# Fitting a nanobody to a recombinase zinc ribbon protein

A tryptophan stands on a helix of our target, a recombinase zinc beta ribbon domain-containing protein from Bacillota. Its broad ring offers a nonpolar surface to the binder, a 118-residue nanobody. All structures and binding effects described here are predicted by computation, not measured.

Target: MSLLKGLIYCSKCGKKHKFKKRAKKHTYVCSTYDNYGANHCSRNQINEDEVLWLISGHFNIFEDEIDRSFIQDNISKIIGNPESEEVKVIYKNGEESIYSSSLIIR

Starting nanobody: QVQLVETGGGLVQPGGSLKLSCAASGSDIRFYAMGWYRQAPGKQRELVATMRSPSNIDSEDSVKGRFTISRDNAKNTVYLQMNSLKPEDTAVYYCNAIKLGSTVTEYWGQGTQVTVSS

In silico complex, binder last:
């Protein structure tokens, strides 16, 4: 299911991302882009598996231990920056994790 | 600190096979995206294959169908099965581990030589 629904925001327009399922991949795209197109915002696609991997490393737990309850208990919000290609996870305790999608494909 | 040790390289004839191993110590490989890279003389290091989980595998087009990345979590070891080897596969092969978090943590092995020659 969509573990991160309602938690992801686009840094360019400030609006939430919408969940998209593509070939069994769970992704999230900027709702402004999805509703109004590229003239209004960037696609700013964020892959659920990459965010879960970041969360897994932060808490030192395996990805299959991360369910919706865990997410709701520990994650405050997620911010995608389409210009820097960075994704920031903000935890409820005030800590943050950051990754760039370009680091995954070296 | 994570340490990665590659083994299994060597000299093989075209069309042959090799299986590389990357034994990890110091952390559980399940927290990492594990990968194989290669570098031929005078060329840049290039990605060969990556694995975050059994269902999240990617590889370069030039090796698809010939090379297979796998892992054994109990042995904390990642493998690269190389089939139908060609002279252009000749390179030093490196194991890589990347963990994302508050900082990006990246480790490299020392490499193992693979030579494909008649």
């Amino acid at each position: 299911m969509s573990l991160l629904k309602g938690l992801i925001y686009c840094s360019k327009c400030g609006k939430k991302h919408k969940f998209k399922k593509r070939a069994k991949k769970h992704t999230y795209v900027c709702s402004t882009y999805d509703n109004y197109g590229a003239n209004h915002c960037s696609r700013n696609q964020i892959n659920e598996d990459e965010v879960l991997w970041l969360i897994s490393g932060h808490f030192n737990i395996f990805e299959d231990e991360i369910d919706r309850s865990f997410i709701q208990d520990n994650i405050s919000k997620i911010i995608g920056n389409p210009e820097s290609e960075e994704v920031k996870v903000i935890y409820k305790n005030g800590e943050e994790s950051i990754y760039s999608s370009s680091l995954i494909i070296r | 600190q994570v340490q990665l040790v590659e083994t299994g390289g060597g000299l093989v004839q075209p069309g042959g096979s090799l299986k590389l191993s990357c034994a990890a110590s110091g952390s559980d490989i399940r927290f990492y995206a594990m990968g194989w890279y290669r570098q031929a003389p005078g060329k840049q290091r290039e990605l060969v294959a990556t694995m975050r989980s059994p269902s999240n595998i990617d590889s370069e087009d030039s090796v698809k169908g010939r090379f297979t990345i796998s892992r054994d979590n109990a042995k904390n070891t990642v493998y690269l099965q190389m089939n139908s080897l060609k002279p252009e596969d000749t390179a030093v092969y490196y194991c890589n581990a990347i963990k994302l978090g508050s900082t990006v943590t990246e480790y490299w092995g020392q490499g193992t030589q693979v030579t494909v020659s008649s």

The tryptophan is target W53. Numbering runs sequentially along each chain, without an antibody scheme. Every mutation is in the nanobody, and each step is compared with the current lead, the best design so far.

## Step 1: E106T

In CDR3, E106 forms a salt bridge with target R106. Threonine is expected to leave affinity about unchanged, so the starting design stays. T106 makes no lasting contact, suggesting that the bridge adds little in this design.

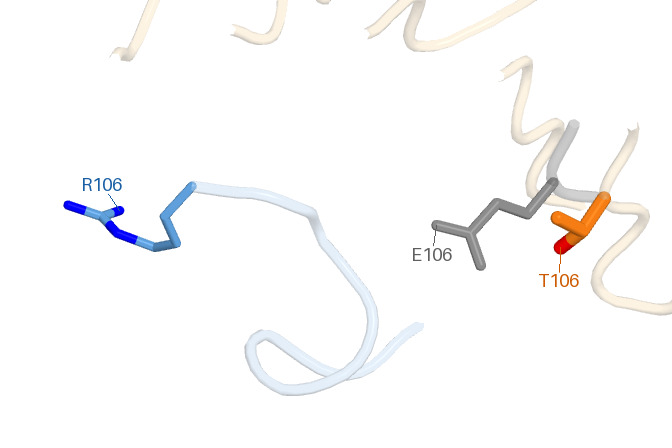
E106T beside target R106, with the old side chain gray, the new one orange and target residues blue. Only one of the repeated predictions is pictured each time, with dashes for its possible hydrogen bonds; some don't hold up in repeat predictions, and the text doesn't count them.

## Step 2: Y32N

Y32, in CDR1, only grazes target W53. Asparagine is expected to reduce affinity and is dropped. The variant cannot be placed reliably on the target. So slight a contact hardly explains this; perhaps tyrosine supports the loop's shape.

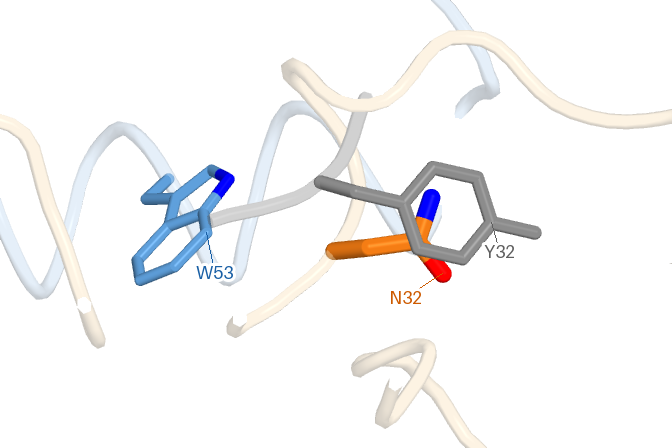
Y32N beside target W53.

## Step 3: A33D/I98N

A33 in CDR1 rests against target W53, while I98 in CDR3 brushes target W53, L103 and R106. The pair is expected to reduce affinity sharply and is discarded. No dependable binding arrangement emerges. Polar groups probably suit this largely nonpolar patch poorly, though either mutation could be responsible.

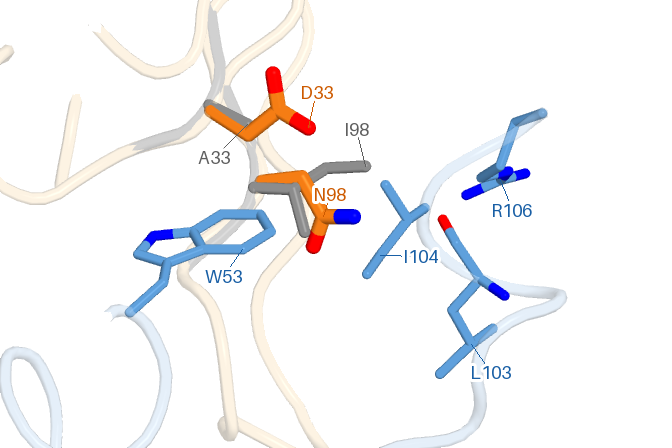
A33D/I98N laid onto the earlier design's pose, with target W53, L103, I104 and R106.

## Step 4: R52L

R52 in CDR2 lies against target W53, hydrogen-bonds to the backbone of target D49 and forms a salt bridge with target E63. Leucine is expected to enhance affinity greatly, making this the current lead.

L52 nestles against target E50 and W53. Binder F31 loses its backbone hydrogen bond to W53, but binder A33 and I98 reach target I104, and framework Y37 bonds to the backbone of target R106. A shorter, uncharged side chain may let the surfaces settle together more closely.

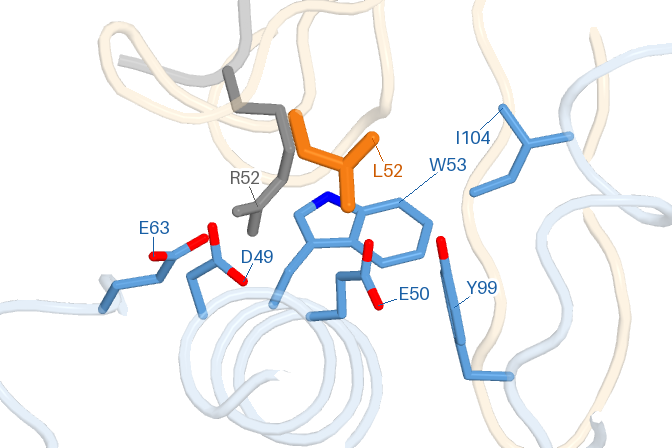
R52L among target D49, E50, W53, E63, Y99 and I104.

## Step 5: G101S

G101 in CDR3 skims target H58, E96, S97 and I98. With serine, the change is expected to enhance affinity, and it joins R52L in the current lead. S101 hydrogen-bonds to target H58, plausibly anchoring the loop. Binder L52 also reaches target Y99, while binder Y37 and I98 close against target R106.

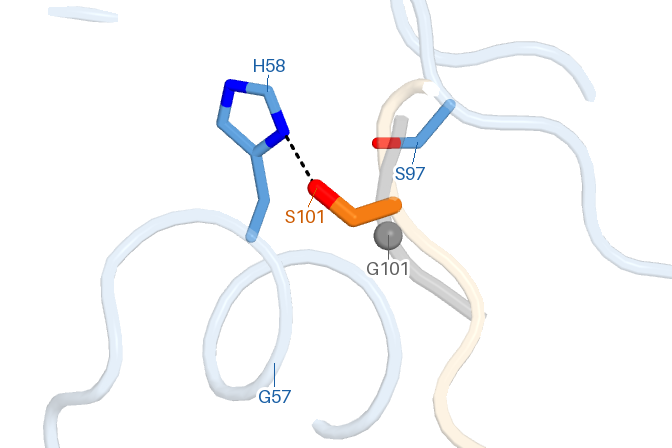
G101S near target G57, H58 and S97.

## Step 6: F31Y

The CDR1 ring of F31 sits against target N60, I61 and F62. Adding a hydroxyl is expected to reduce affinity severely, so phenylalanine stays. The variant's placement is uncertain; the hydroxyl may lack room or a bonding partner.

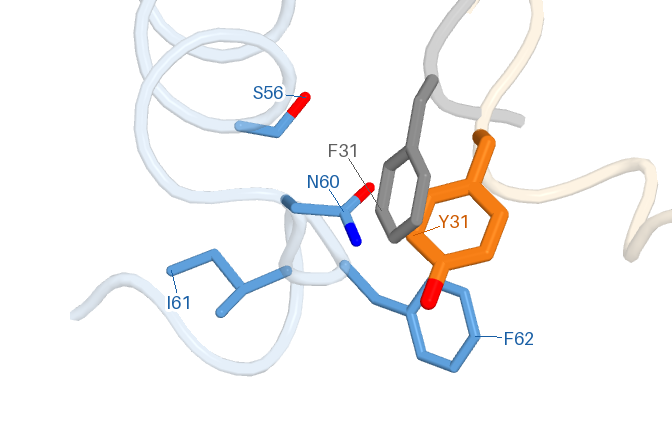
F31Y with target S56, N60, I61 and F62.

## Step 7: N56P/S101T

N56 in CDR2 hydrogen-bonds to target D49 and E50, and S101 to target H58. Together, the mutations are expected to reduce affinity, and neither is kept. P56 has no steady partner, while T101 trades the H58 bond for a backbone-to-backbone bond with target I98. Either loss could explain the decline.

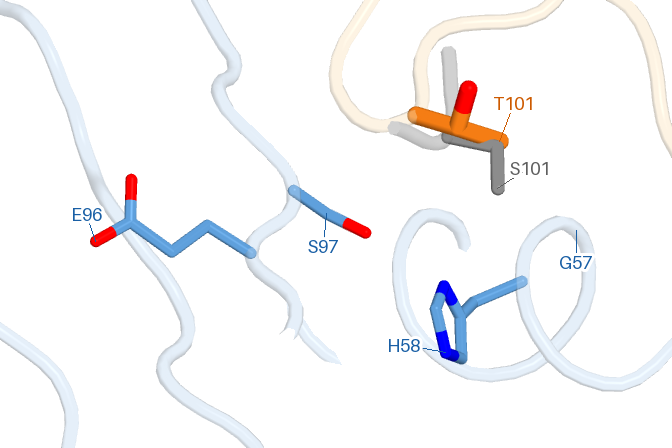
S101T near target G57, H58, E96 and S97.

## Step 8: D28E/N56D

D28 in CDR1 leans on target F62, and N56 bonds to target D49 and E50. This combination is expected to reduce affinity substantially and is set aside. E28 loses contact. D56 hydrogen-bonds to target Y99 but brings negative charge close to target E50. Repulsion is plausible, although binder D28 and F31 also both let go of target F62.

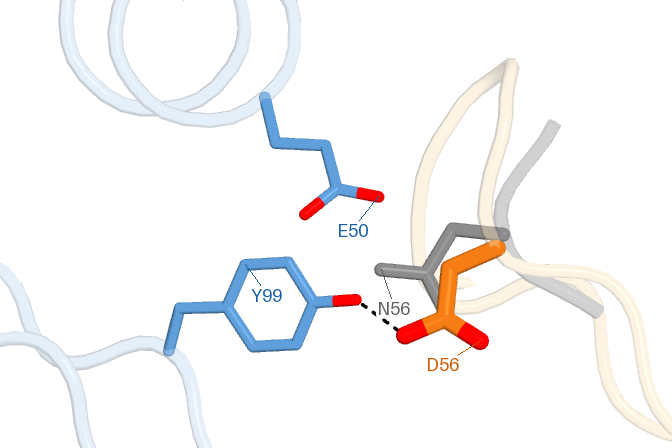
N56D with target E50 and Y99, the old binder laid onto the new pose.

## Step 9: F31I

Isoleucine replaces the ring that spans target N60, I61 and F62. It is expected to reduce affinity greatly and is not retained. Of those partners, I31 keeps only F62. Taken with F31Y, this suggests a need for phenylalanine's particular size and shape.

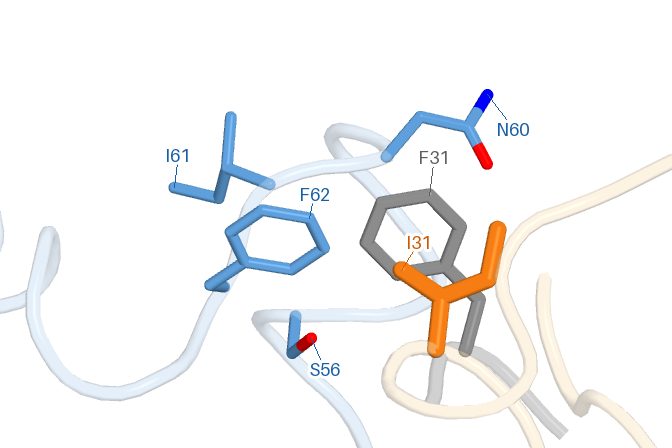
F31I with target S56, N60, I61 and F62.

## Step 10: L100Y/S102Q

In CDR3, L100 fits among target W53, L54, Y99, L103 and I104, while S102 brushes target H58, E96 and S97. The double mutation is expected to reduce affinity markedly, leaving the current lead in place.

Y100 retains only W53. Q102 meets target E95 and bonds to the backbone of target E96. Tyrosine may be too bulky for leucine's pocket, but its effect is not isolated.

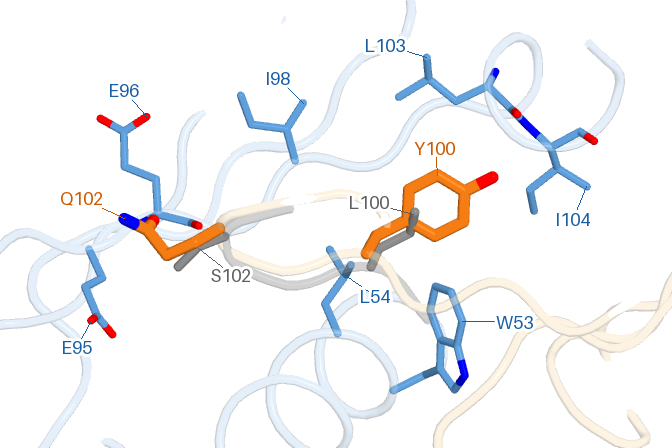
L100Y/S102Q among target W53, L54, E95, E96, I98, L103 and I104.

## Step 11: L52H/D58E

In CDR2, L52 contacts target W53 and Y99, and D58 grazes target I105. The pair is expected to enhance affinity, and both enter the current lead alongside G101S.

H52 keeps leucine's partners and adds a hydrogen bond to target Y99. Binder S53 now touches target W53 and bonds to target E63, and the backbone of binder R30 bonds to W53, although binder N56 releases target D49. E58 has no stable contact, making histidine the likelier contributor, though neither is tested alone.

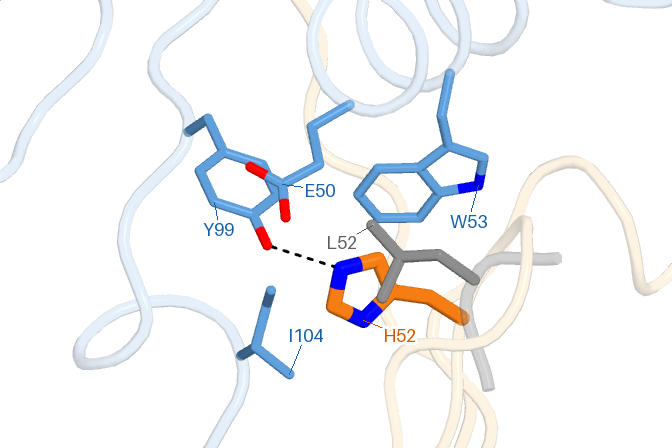
L52H among target E50, W53, Y99 and I104.

## Step 12: I98P

I98 now lies along target R106 at the base of CDR3. Proline is expected to reduce affinity steeply, so isoleucine remains. No reliable complex emerges, perhaps because proline distorts the backbone leading into the loop.

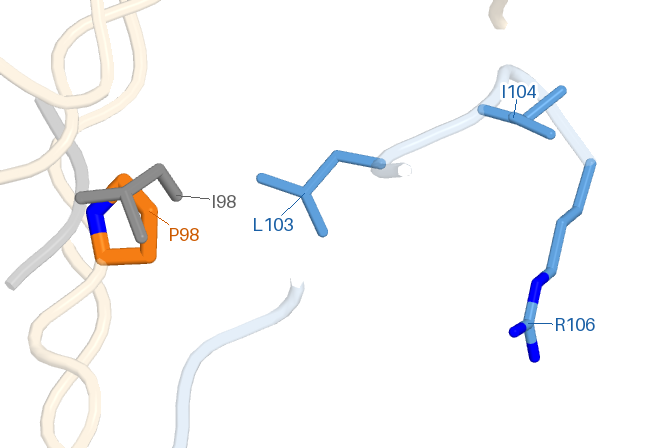
I98P near target L103, I104 and R106.

## Step 13: H52R/L100R

H52 contacts target W53 and bonds to target Y99; L100 fills the pocket lined by target W53, L54, Y99, L103 and I104. These arginines are expected to reduce affinity strongly and are dropped.

R52 gains a salt bridge with target E50 but loses Y99. R100 keeps only Y99 and approaches the like-charged target R106. Charge in a nonpolar pocket is probably costly, though step 4 also argues against R52.

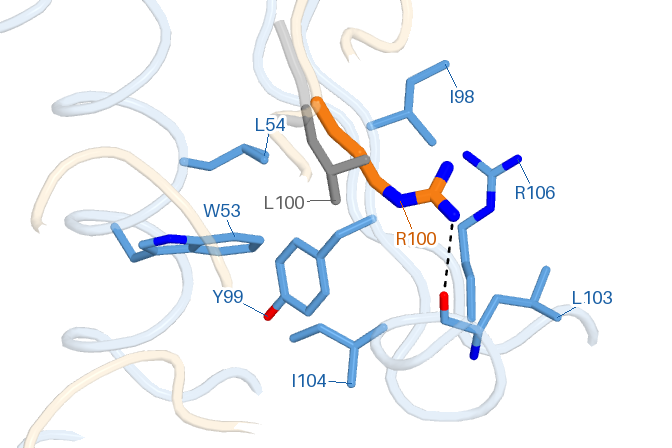
L100R among target W53, L54, I98, Y99, L103, I104 and R106.

## Step 14: E106Q

E106 both lies against target R106 and forms a salt bridge with it. Glutamine is expected to reduce affinity greatly and is not adopted. Q106 loses contact, and binder Y37 also releases target R106. Charge loss alone cannot explain this, since E106T was tolerated. The bridge may matter more now that neighboring residues also engage R106.

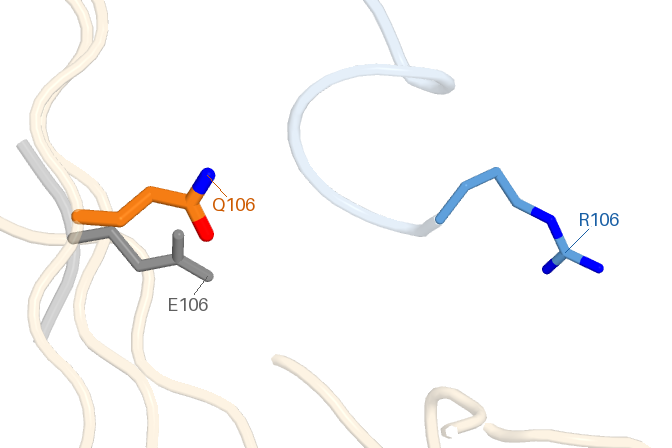
E106Q beside target R106.

## Step 15: A33W

The methyl group of A33 tucks against target W53 and I104. Tryptophan is expected to reduce affinity drastically, so alanine stays. The variant finds no convincing position, probably because its ring overfills the gap.

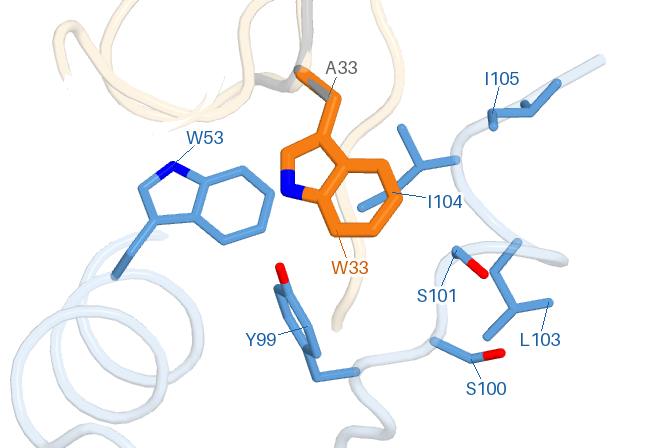
A33W laid onto the earlier design's pose, with target W53, Y99, L103 and I104.

## Step 16: T50R

T50 in CDR2 lightly touches target I104. Arginine is expected to reduce affinity considerably and is left out. R50 presses against I104 and bonds to its backbone, but binder A33 loses I104, Y37 loses its bond to target R106, and R30 loses its bond to target W53. The long side chain may wedge the surfaces apart.

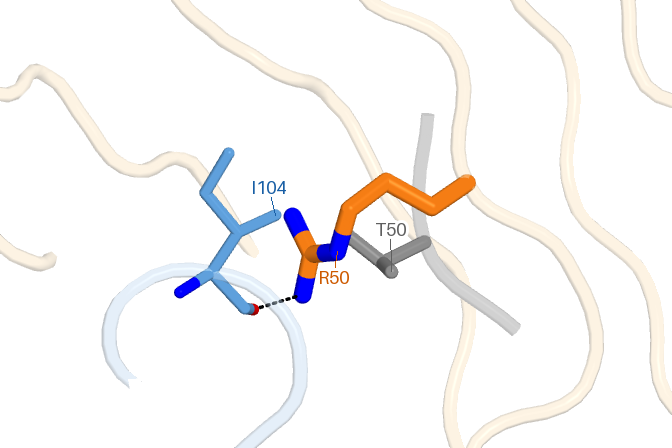
T50R beside target I104.

## What this target wants

The best design comes from step 11 and carries R52H/D58E/G101S relative to the start. Its interface is modelled with confidence, and its predicted affinity is far higher.

Final nanobody: QVQLVETGGGLVQPGGSLKLSCAASGSDIRFYAMGWYRQAPGKQRELVATMHSPSNIESEDSVKGRFTISRDNAKNTVYLQMNSLKPEDTAVYYCNAIKLSSTVTEYWGQGTQVTVSS

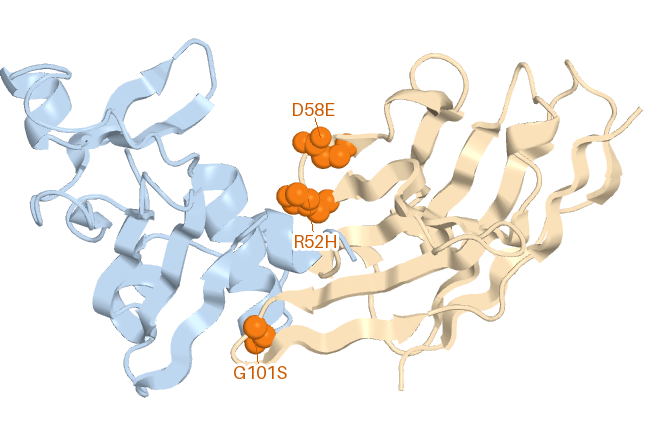
The final complex, with the target pale blue, the binder pale orange and side chains that differ from the start as orange spheres.

The predictions favor a close fit around target W53, Y99 and I104: small alanine at binder 33, leucine at 100, and leucine or histidine at 52, with histidine in the best design. Binder 31 prefers phenylalanine against target N60, I61 and F62.

Around this core, they favor binder S101 bonding to target H58, neutral N56 beside target E50, and Y37, I98 and E106 gathered around target R106. Binder Y32 is worth keeping despite its slight contact.

They disfavor bulk at binder 33 and 50, proline at 98 and, less certainly, charge or a large ring at 100. A new hydrogen bond or salt bridge seldom appears to repay a disturbed fit.